The target is a TauD/TfdA-like domain-containing protein from Bacteroidota.

Target sequence: MFHTFIKDISYSTSIDFPEQLKKLIKETKVVHLKDLPENIDYKEFYSDLVLQLGEIVGIGEDALTGNATQEQWTDIRYDKARETTFRHSNTRQPLHTDAAYASFDLDVNFFFCLENAEIGGATTFVDAESIIYILSKYEPELFDRIQKTEVKFGKGEDQRKTRKIIYREDSVLKLNWNYYRVSPENTVDAKALCEDFHNFLENRIVAAGLQTPVTLKVGDGLFFHDTTILHGRNSFFGERCLIKGGFNFN

Starting binder sequence: GRMERLLRRGLADFAQKLREYEERIAAGEKDDETGIERGGDPFSLAYLLENFAQTLRDYFAMAEEERRRQ

Computed backbone of the complex, before any changes:
């Protein structure tokens, strides 16, 4: 039941490499791309690479308003002046999916690393199958409620999505979740469900040490499915900069 | 050494974040773990302490790995 869902791949100059990477991303939920040459233009490299993997999604949003901008690339960069947002803070970010509140769906998130934190800052992962298994075994009443209740998610003025937290699409169980984007417009019962699910994730998954951390080195890439895993970020100290994008398979 | 200096810098950063938290509370911001009133990320003493504890655990993991290399 619990399968390895995270794999590493070393960069290769082989003409087959983009297709090998694409296949690995499809078969594995999280892929850490390592061993790029030093002193290259990583933004140019990853721009060219991702165009061979899928159709780029305009995932950008304004850091202060939360409104969609349709930009293809965004920096996740510690910035003291803007540190009241997850994007620019050094705080822990709880387990979530990135498109939880967006009008679009997203197959794959990707990061590439321009600067490492001095302490911490790993991206953390738990696969949806493990979350659902633990939920069904240890919180069966919550598991029943979560399958019956639609939840409204939102950010800014124009990003809205209503979806069940656990849903099935093409026979695949998927998650749609972001605690801090649960809308205040939800019913009392839906809000209570969201509080219970947040507490389940924090107490039964995070506190139990069940997240898998991945720390990127400068130049590394990280590709992960948006809806068949939850991902988070450990808190950190020091400067840190990842560039974020997203794509759908063709 | 290097690890000791890193710990001191991390502790100084945390101490400054505590002072800034206290100043924001004194200025009238509300403790808000959900971020709903701020339209964004959480602002609370509990969250600040949680973040520091996580960073400290990561520091000790690094220190243990460094010790094993030597």
């Amino acid at each position: 039941m619990f399968h390895t869902f995270i794999k590493d791949i070393s960069y290769s100059t082989s003409i087959d490499f983009p297709e090998q990477l694409k296949k690995l991303i499809k078969e594995t939920k999280v892929v850490h791309l390592k061993d790029l040459p030093e002193n290259i233009d990583y933004k140019e490299f990853y721009s060219d690479l991702v165009l061979q993997l899928g159709e780029i999604v305009g995932i950008g949003e304004d850091a202060l308003t939360g409104n969609a901008t349709q930009e293809q690339w965004t920096d996740i960069r510690y910035d003291k002046a803007r540190e009241t947002t997850f994007r620019h803070s050094n705080t822990r970010q709880p387990l979530h999916t990135d498109a939880a509140y967006a009008s679009f769906d997203l197959d794959v998130n990707f990061f590439f690393c321009l600067e490492n934190a001095e302490i911490g800052g790993a991206t953390t992962f738990v696969d949806a199958e493990s979350i659902i298994y633990i939920l069904s075994k240890y919180e069966p009443e919550l598991f029943d409620r979560i399958q019956k209740t639609e939840v409204k998610f939102g950010k800014g003025e124009d990003q809205r999505k209503t979806r069940k937290i656990i849903y099935r699409e093409d026979s695949v169980l998927k998650l749609n979740w972001n605690y801090y984007r649960v809308s205040p417009e939800n019913t009392v019962d839906a809000k209570a469900l969201c509080e219970d699910f947040h507490n389940f994730l924090e107490n039964r998954i995070v506190a139990a040490g069940l997240q898998t951390p991945v720390t990127l080195k400068v130049g590394d890439g990280l590709f992960f499915h948006d809806t068949t895993i939850l991902h988070g970020r450990n808190s950190f100290f020091g400067e840190r900069c990842l560039i974020k994008g997203g794509f759908n398979f063709n | 050494g290097r690890m000791e200096r890193l710990l001191r810098r991390g502790l100084a950063d945390f101490a400054q974040k505590l002072r800034e938290y206290e100043e924001r509370i004194a200025a009238g911001e509300k403790d808000d773990e959900t971020g709903i009133e701020r339209g964004g990320d959480p602002f609370s003493l509990a969250y600040l302490l949680e973040n520091f504890a996580q960073t400290l655990r990561d520091y000790f993991a690094m220190a243990e790995e460094e010790r094993r290399r030597q």

Every structure and outcome here comes from a computational prediction, not from a measurement.

We begin with Y47P and E50N in the binder's second helix. Tyr47 rests on target Thr91 and hydrogen-bonds to the backbone of target Arg92, while Glu50 forms a salt bridge with that arginine. The pair is predicted to be very harmful, and the starting design stays. No reliable bound arrangement emerges. Proline probably disturbs the helix as well as removing the ring, and asparagine lacks the charge for a salt bridge.

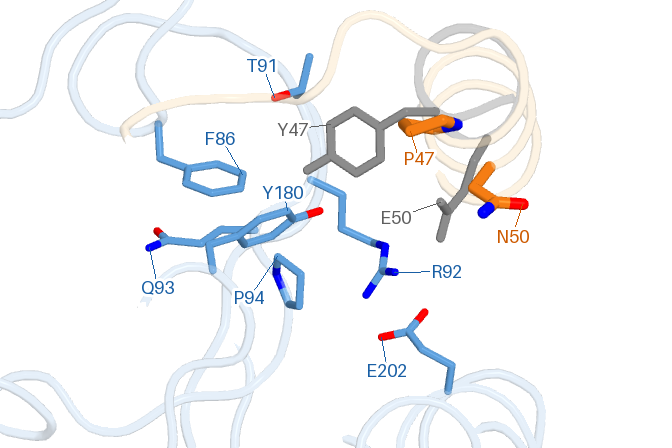
Y47P and E50N near target Thr91, Arg92 and Glu202, with old side chains gray, new ones orange and target residues blue. Throughout, dashed lines are the polar contacts of just the one model drawn; the discussion ignores those that don't recur across predictions.

Next come R9K and D58E. Arg9, in the first helix, pairs with target Glu118 and lies against target Phe237; Asp58, in the second, sits on target Gly120. This variant comes out behind in the prediction. Its placement is uncertain, but since both changes preserve charge, side-chain shape or length may matter at one or both sites.

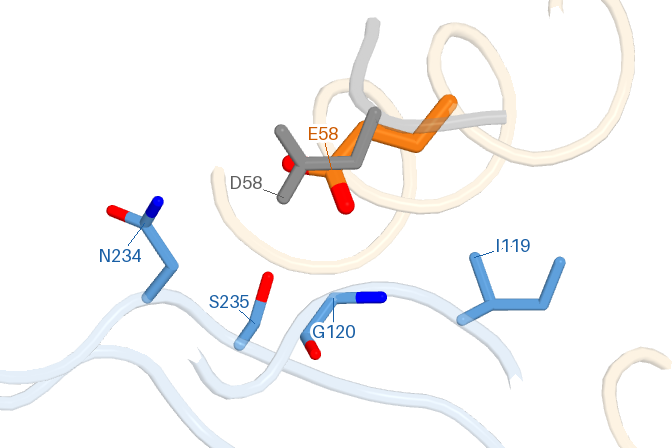
D58E beside target Ile119, Gly120, Asn234 and Ser235.

Y47N and Q54Y again alter the second helix. Tyr47 meets target Thr91 and Arg92, and Gln54 hydrogen-bonds to target Asn234 and Ser235. The combination is strongly disfavored by the calculation, which cannot place the binder with confidence. Asparagine may be too small to replace the ring, and tyrosine too bulky for glutamine's polar niche.

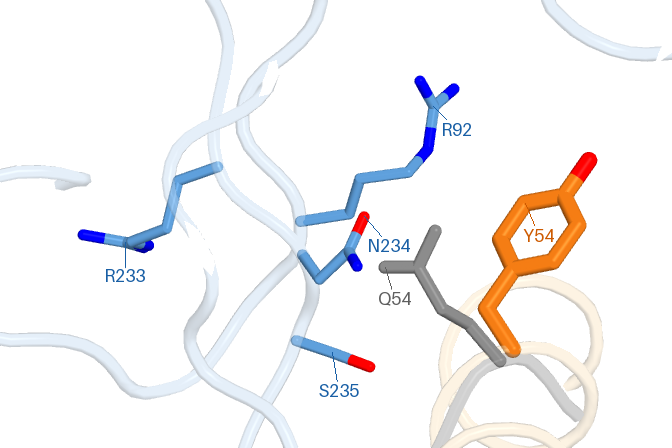
Q54Y, overlaid on the earlier design's pose, near target Arg92, Asn234 and Ser235.

R9M and E20D concern the first helix, where Arg9 forms a salt bridge with target Glu118 and Glu20 forms one with target Lys80. Together they are predicted to be harmful. There is no dependable complex to inspect, but both bridges could plausibly suffer, as methionine is uncharged and aspartate has a shorter reach than glutamate.

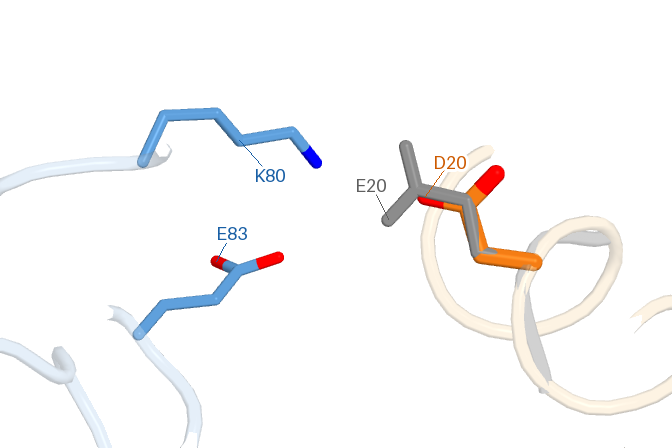
E20D, overlaid on the earlier design's pose, with target Lys80 and Glu83.

Now take L6Y and G40D. Leu6, in the first helix, nestles among target Glu118, Ile119 and Phe237, while Gly40, in the binder's loop, grazes target Arg181. The prediction puts this variant far behind the starting design and leaves its contacts unresolved. Tyrosine may crowd the leucine site, or the loop may need glycine's flexibility.

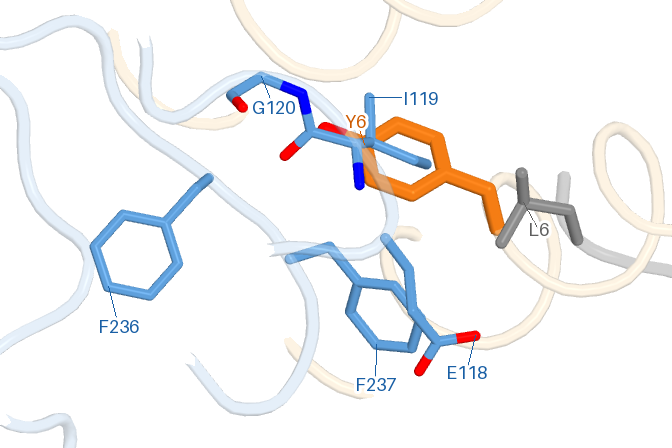
L6Y, overlaid on the earlier design's pose, among target Glu118, Ile119 and Phe237.

The next step combines T34S and Q54E. Loop residue Thr34 only brushes target Tyr179 and Tyr180; Gln54 lies against target Arg92 and bonds to target Asn234 and Ser235. This pair is strongly favored by the calculation and becomes the best design so far. Ser34 hydrogen-bonds to target Glu195, the backbone of binder Gly35 bonds to target Tyr179, and binder Ile36 settles against target Val182 and Lys191. Glu54 keeps the Ser235 bonds but loses the one to Asn234. A better-seated loop is a plausible cause, although a negative charge near Arg92 could also contribute.

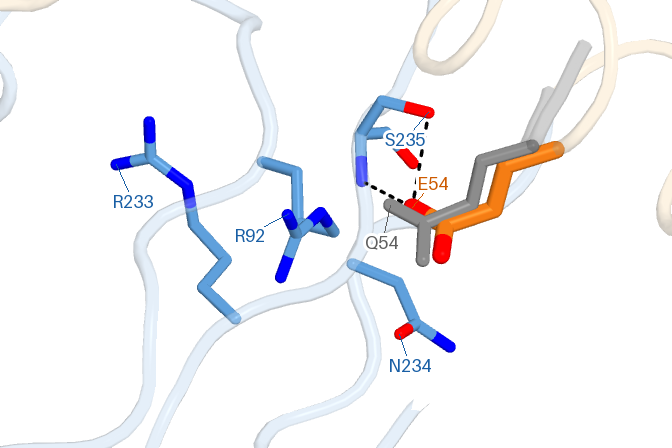
Q54E with target Arg92, Asn234 and Ser235.

On this new background come E20P and D41H. Glu20 pairs with target Lys80. Asp41, in the loop, touches target Thr85 and Phe86, bonds to the latter's backbone and forms a salt bridge with target Arg181. The changes are predicted to be very harmful, and no trustworthy pose results. Losing both acidic partners and putting proline into a helix are each likely costs.

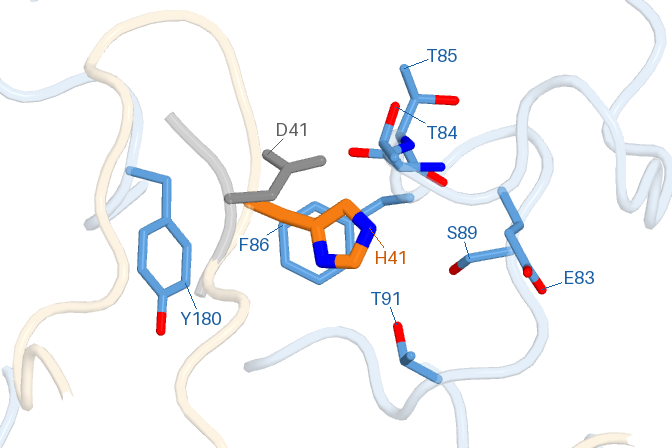
D41H near target Thr84, Thr85, Phe86 and Thr91.

G10L and T55V change one site in each helix. Gly10 scarcely reaches target Phe237, and Thr55 contacts target Ile119 and hydrogen-bonds to target Ser235. The variant comes out ahead in the prediction, so both changes are carried forward. Leu10 now presses on Phe237, and Val55 fits against target Ile119, Ser235 and Phe236. Fuller coverage of this hydrophobic patch appears to outweigh the lost hydrogen bond, though neither change can be credited alone.

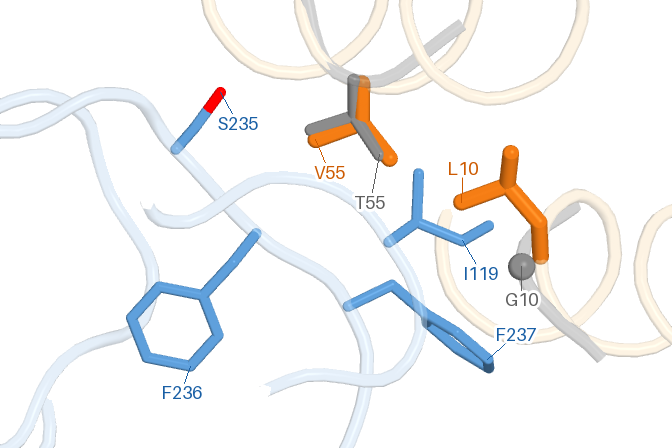
T55V and G10L against target Ile119, Ser235, Phe236 and Phe237.

Consider L6W with E37L. Leu6 contacts target Glu118, Ile119 and Phe237, and loop residue Glu37 has a salt bridge to target Lys191. The calculation strongly disfavors this pair. Trp6 retains only Ile119, and Leu37 merely skims target Tyr179. A poorly fitting ring and the missing bridge probably outweigh a salt bridge gained between binder Lys17 and target Glu83.

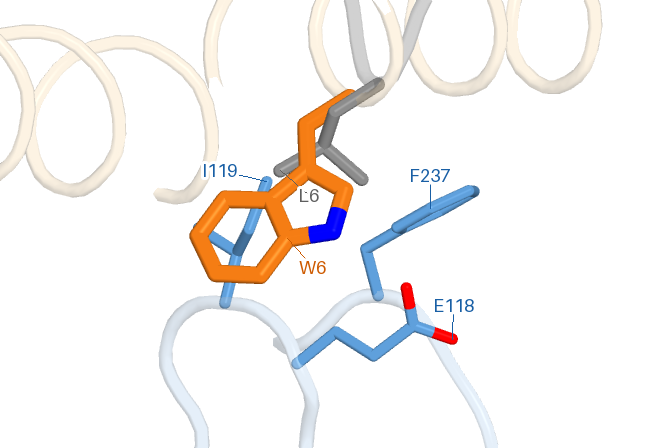
L6W beside target Glu118, Ile119 and Phe237.

D41P is then paired with E54Q, a return to glutamine. Asp41 engages target Thr85, Phe86 and Arg181, while Glu54 touches target Asn234 and bonds to target Ser235. The step is predicted to be helpful, and the variant is now the best design so far. Pro41 lies against target Thr84, Thr85, Phe86 and Thr91, and Gln54 recovers its Asn234 bond and its contact with target Arg92. The backbone of binder Ser34 gains a bond to target Tyr180, while binder Ile36 and Pro42 lose touch with target Glu195 and Phe86, respectively. Proline may stiffen the loop and offer a compact packing surface, but the glutamine could share the credit.

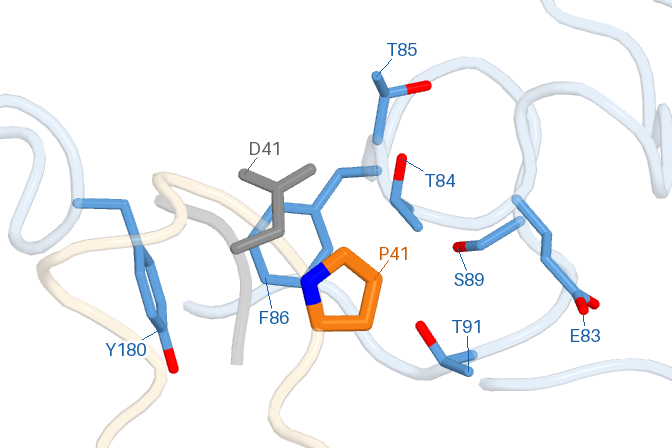
D41P among target Thr84, Thr85, Phe86 and Thr91.

L10Y and Y59M both face the hydrophobic patch. Leu10 at this point touches target Ile119 and Phe237, and Tyr59, in the second helix, also touches Ile119. The variant falls behind in the prediction. Both new residues keep the same partners, so the contacts do not explain the drop.

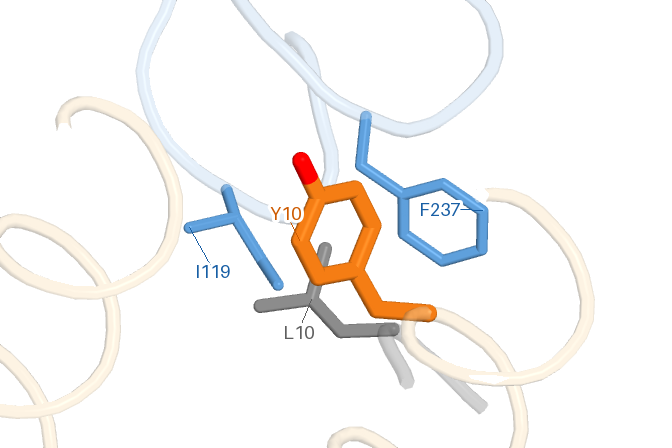
L10Y next to target Ile119 and Phe237.

Next are G40S and M62Q. Gly40 lightly contacts target Thr84, Phe86 and Tyr180, and Met62, in the second helix, leans on target Ile119. This pair is disfavored by the calculation. The contacts are unchanged and offer no clear reason, though polar glutamine may suit an isoleucine neighbor less well than methionine does.

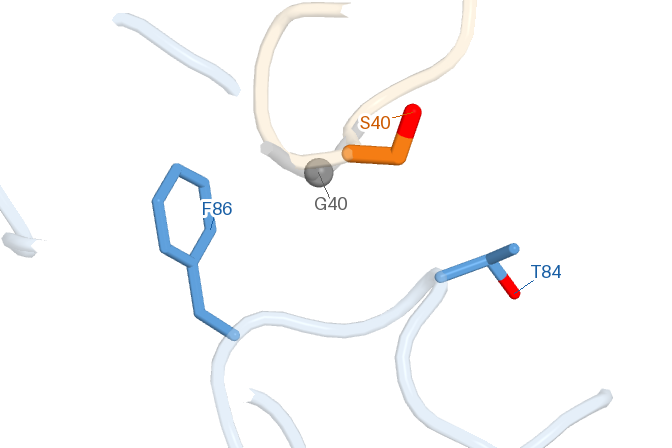
G40S near target Thr84 and Phe86.

Q16E and D58S follow. Gln16, in the first helix, has no consistent target partner, whereas Asp58 rests on target Gly120. The changes are predicted to be harmless but bring no gain, and they are not kept. Glu16 stays unengaged, Ser58 only grazes target Ile119 and Gly120, and binder Tyr47 loses a hydrogen bond to target Thr91. Aspartate thus seems dispensable at position 58.

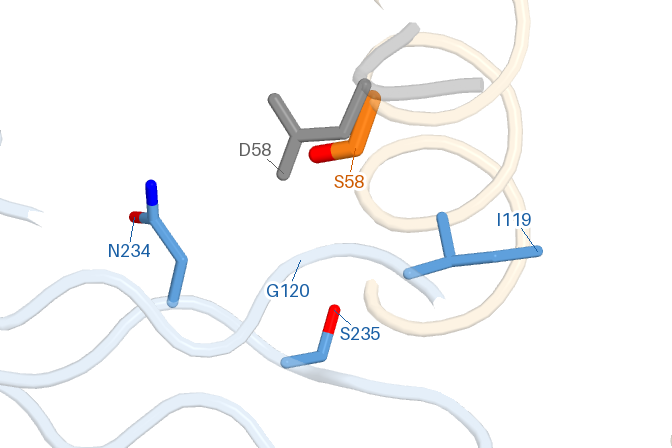
D58S with target Ile119, Gly120, Asn234 and Ser235.

E50G and V55S both lie in the second helix. Glu50 pairs with target Arg92, close to the like-charged target Glu202, and Val55 fits against target Ile119, Ser235 and Phe236. The predicted effect is harmful. Gly50 has no lasting contact, Ser55 hardly reaches the patch, and binder Tyr47 loses its bond to target Thr91, although binder Met62 picks up target Glu118. The lost bridge and packing are likely causes, and glycine may also loosen the helix.

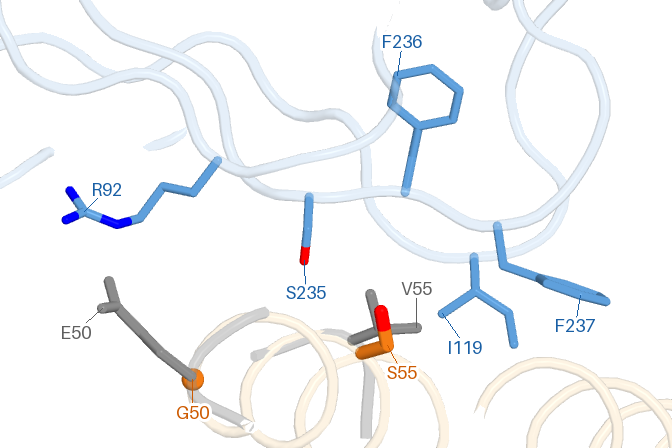
V55S and E50G near target Arg92, Ile119, Ser235 and Phe236.

Now take P41K and V55A. Pro41 sits on target Thr84, Thr85, Phe86 and Thr91, and Val55 on target Ile119, Ser235 and Phe236. This variant comes out far behind in the prediction. Lys41 still lies along the target loop and bonds to the backbone of target Glu83, but it leaves Thr91, and binder Ser34 loses its bond to target Tyr180. Ala55 makes only glancing contact. Like serine, alanine seems too small here, and the binder's loop may miss proline's rigidity.

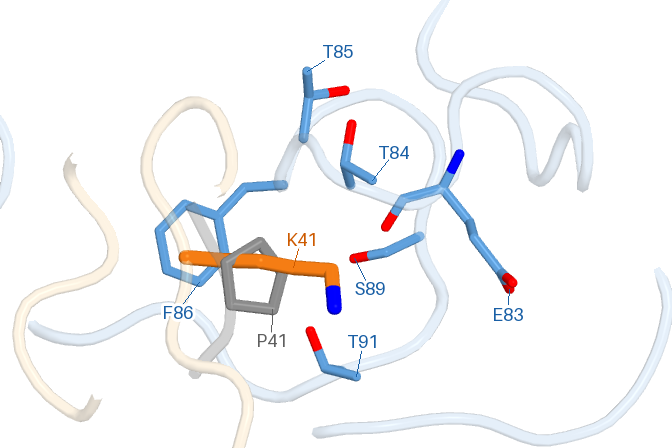
P41K alongside target Glu83, Thr84, Thr85, Phe86 and Ser89.

L6F and R9K alter neighbors on the first helix. Leu6 touches target Glu118, Ile119 and Phe237, and Arg9 bridges to Glu118 while lying on Phe237. The calculation disfavors the pair. Phe6 just brushes Glu118, and Lys9 keeps Phe237 but loses the salt bridge. Every aromatic tried at position 6 belongs to a losing variant, which suggests that leucine fits better, although each came with a second change.

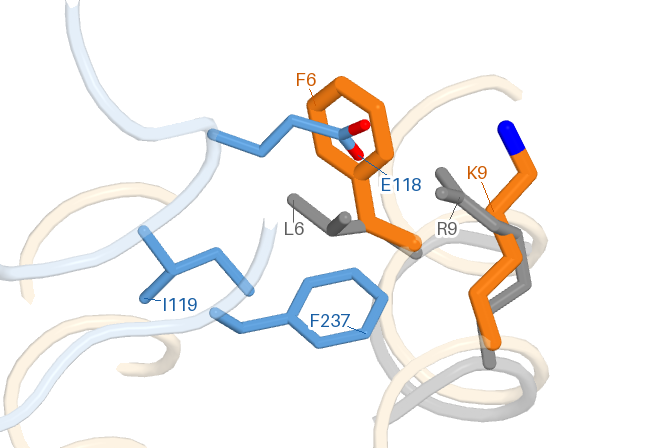
L6F and R9K beside target Glu118, Ile119 and Phe237.

K17R and I36P involve the first helix and the loop. Lys17 has only a faint contact with target Asn90, and Ile36 rests on target Tyr179. The variant comes out about level in the prediction and is not adopted. Arg17 bonds to target Tyr78 and pairs with target Glu83, and Pro36 touches target Tyr179 and Val182. These gains may be offset by Arg17's nearness to the positive target Lys80 and by loss of the bond between binder Ser34 and target Tyr180.

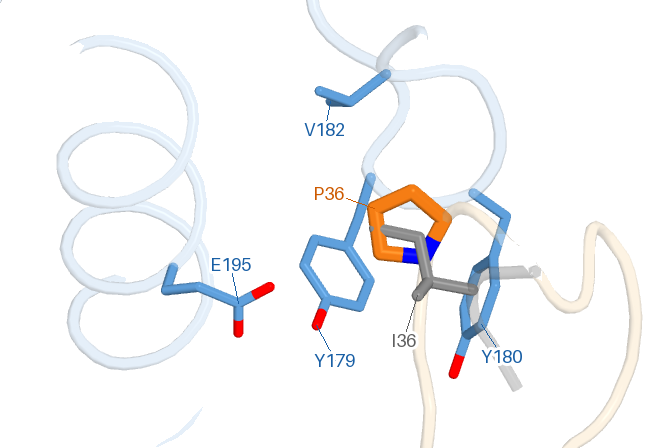
I36P near target Tyr179, Tyr180, Val182 and Glu195.

The best design overall carries G10L, T34S, D41P and T55V, and comes out far ahead of the start in the prediction, with a confidently modelled interface.

Final binder sequence: GRMERLLRRLLADFAQKLREYEERIAAGEKDDESGIERGGPPFSLAYLLENFAQVLRDYFAMAEEERRRQ

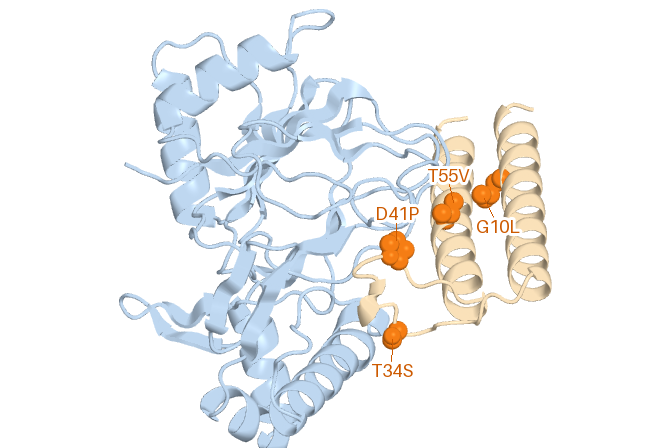
The whole final complex, with the target pale blue, the binder pale orange and side chains that differ from the start as orange spheres.

Against this target, the predictions favor a binder that covers target Ile119, Phe236 and Phe237 with well-fitted nonpolar side chains: leucine at binder positions 6 and 10, valine at 55, tyrosine at 59 and methionine at 62. Beside that patch, they favor hydrogen bonds from binder Tyr47, Asn51 and Gln54 to the surface formed by target Thr91, Arg92, Asn234 and Ser235, with glutamate apparently also acceptable at 54. Binder Arg9, Glu20 and Glu50 supply opposite charges for target Glu118, Lys80 and Arg92, respectively. In the binder's loop, the preferred design has a small serine at 34 beside target Tyr180 and a proline at 41 against target Phe86.

Because the changes came in pairs, the warnings about single positions are inferences. The predictions argue against aromatic rings at binder position 6, side chains smaller than valine at 55, replacing Gly40 or Tyr47, giving up the helices' salt bridges, and putting proline in either helix.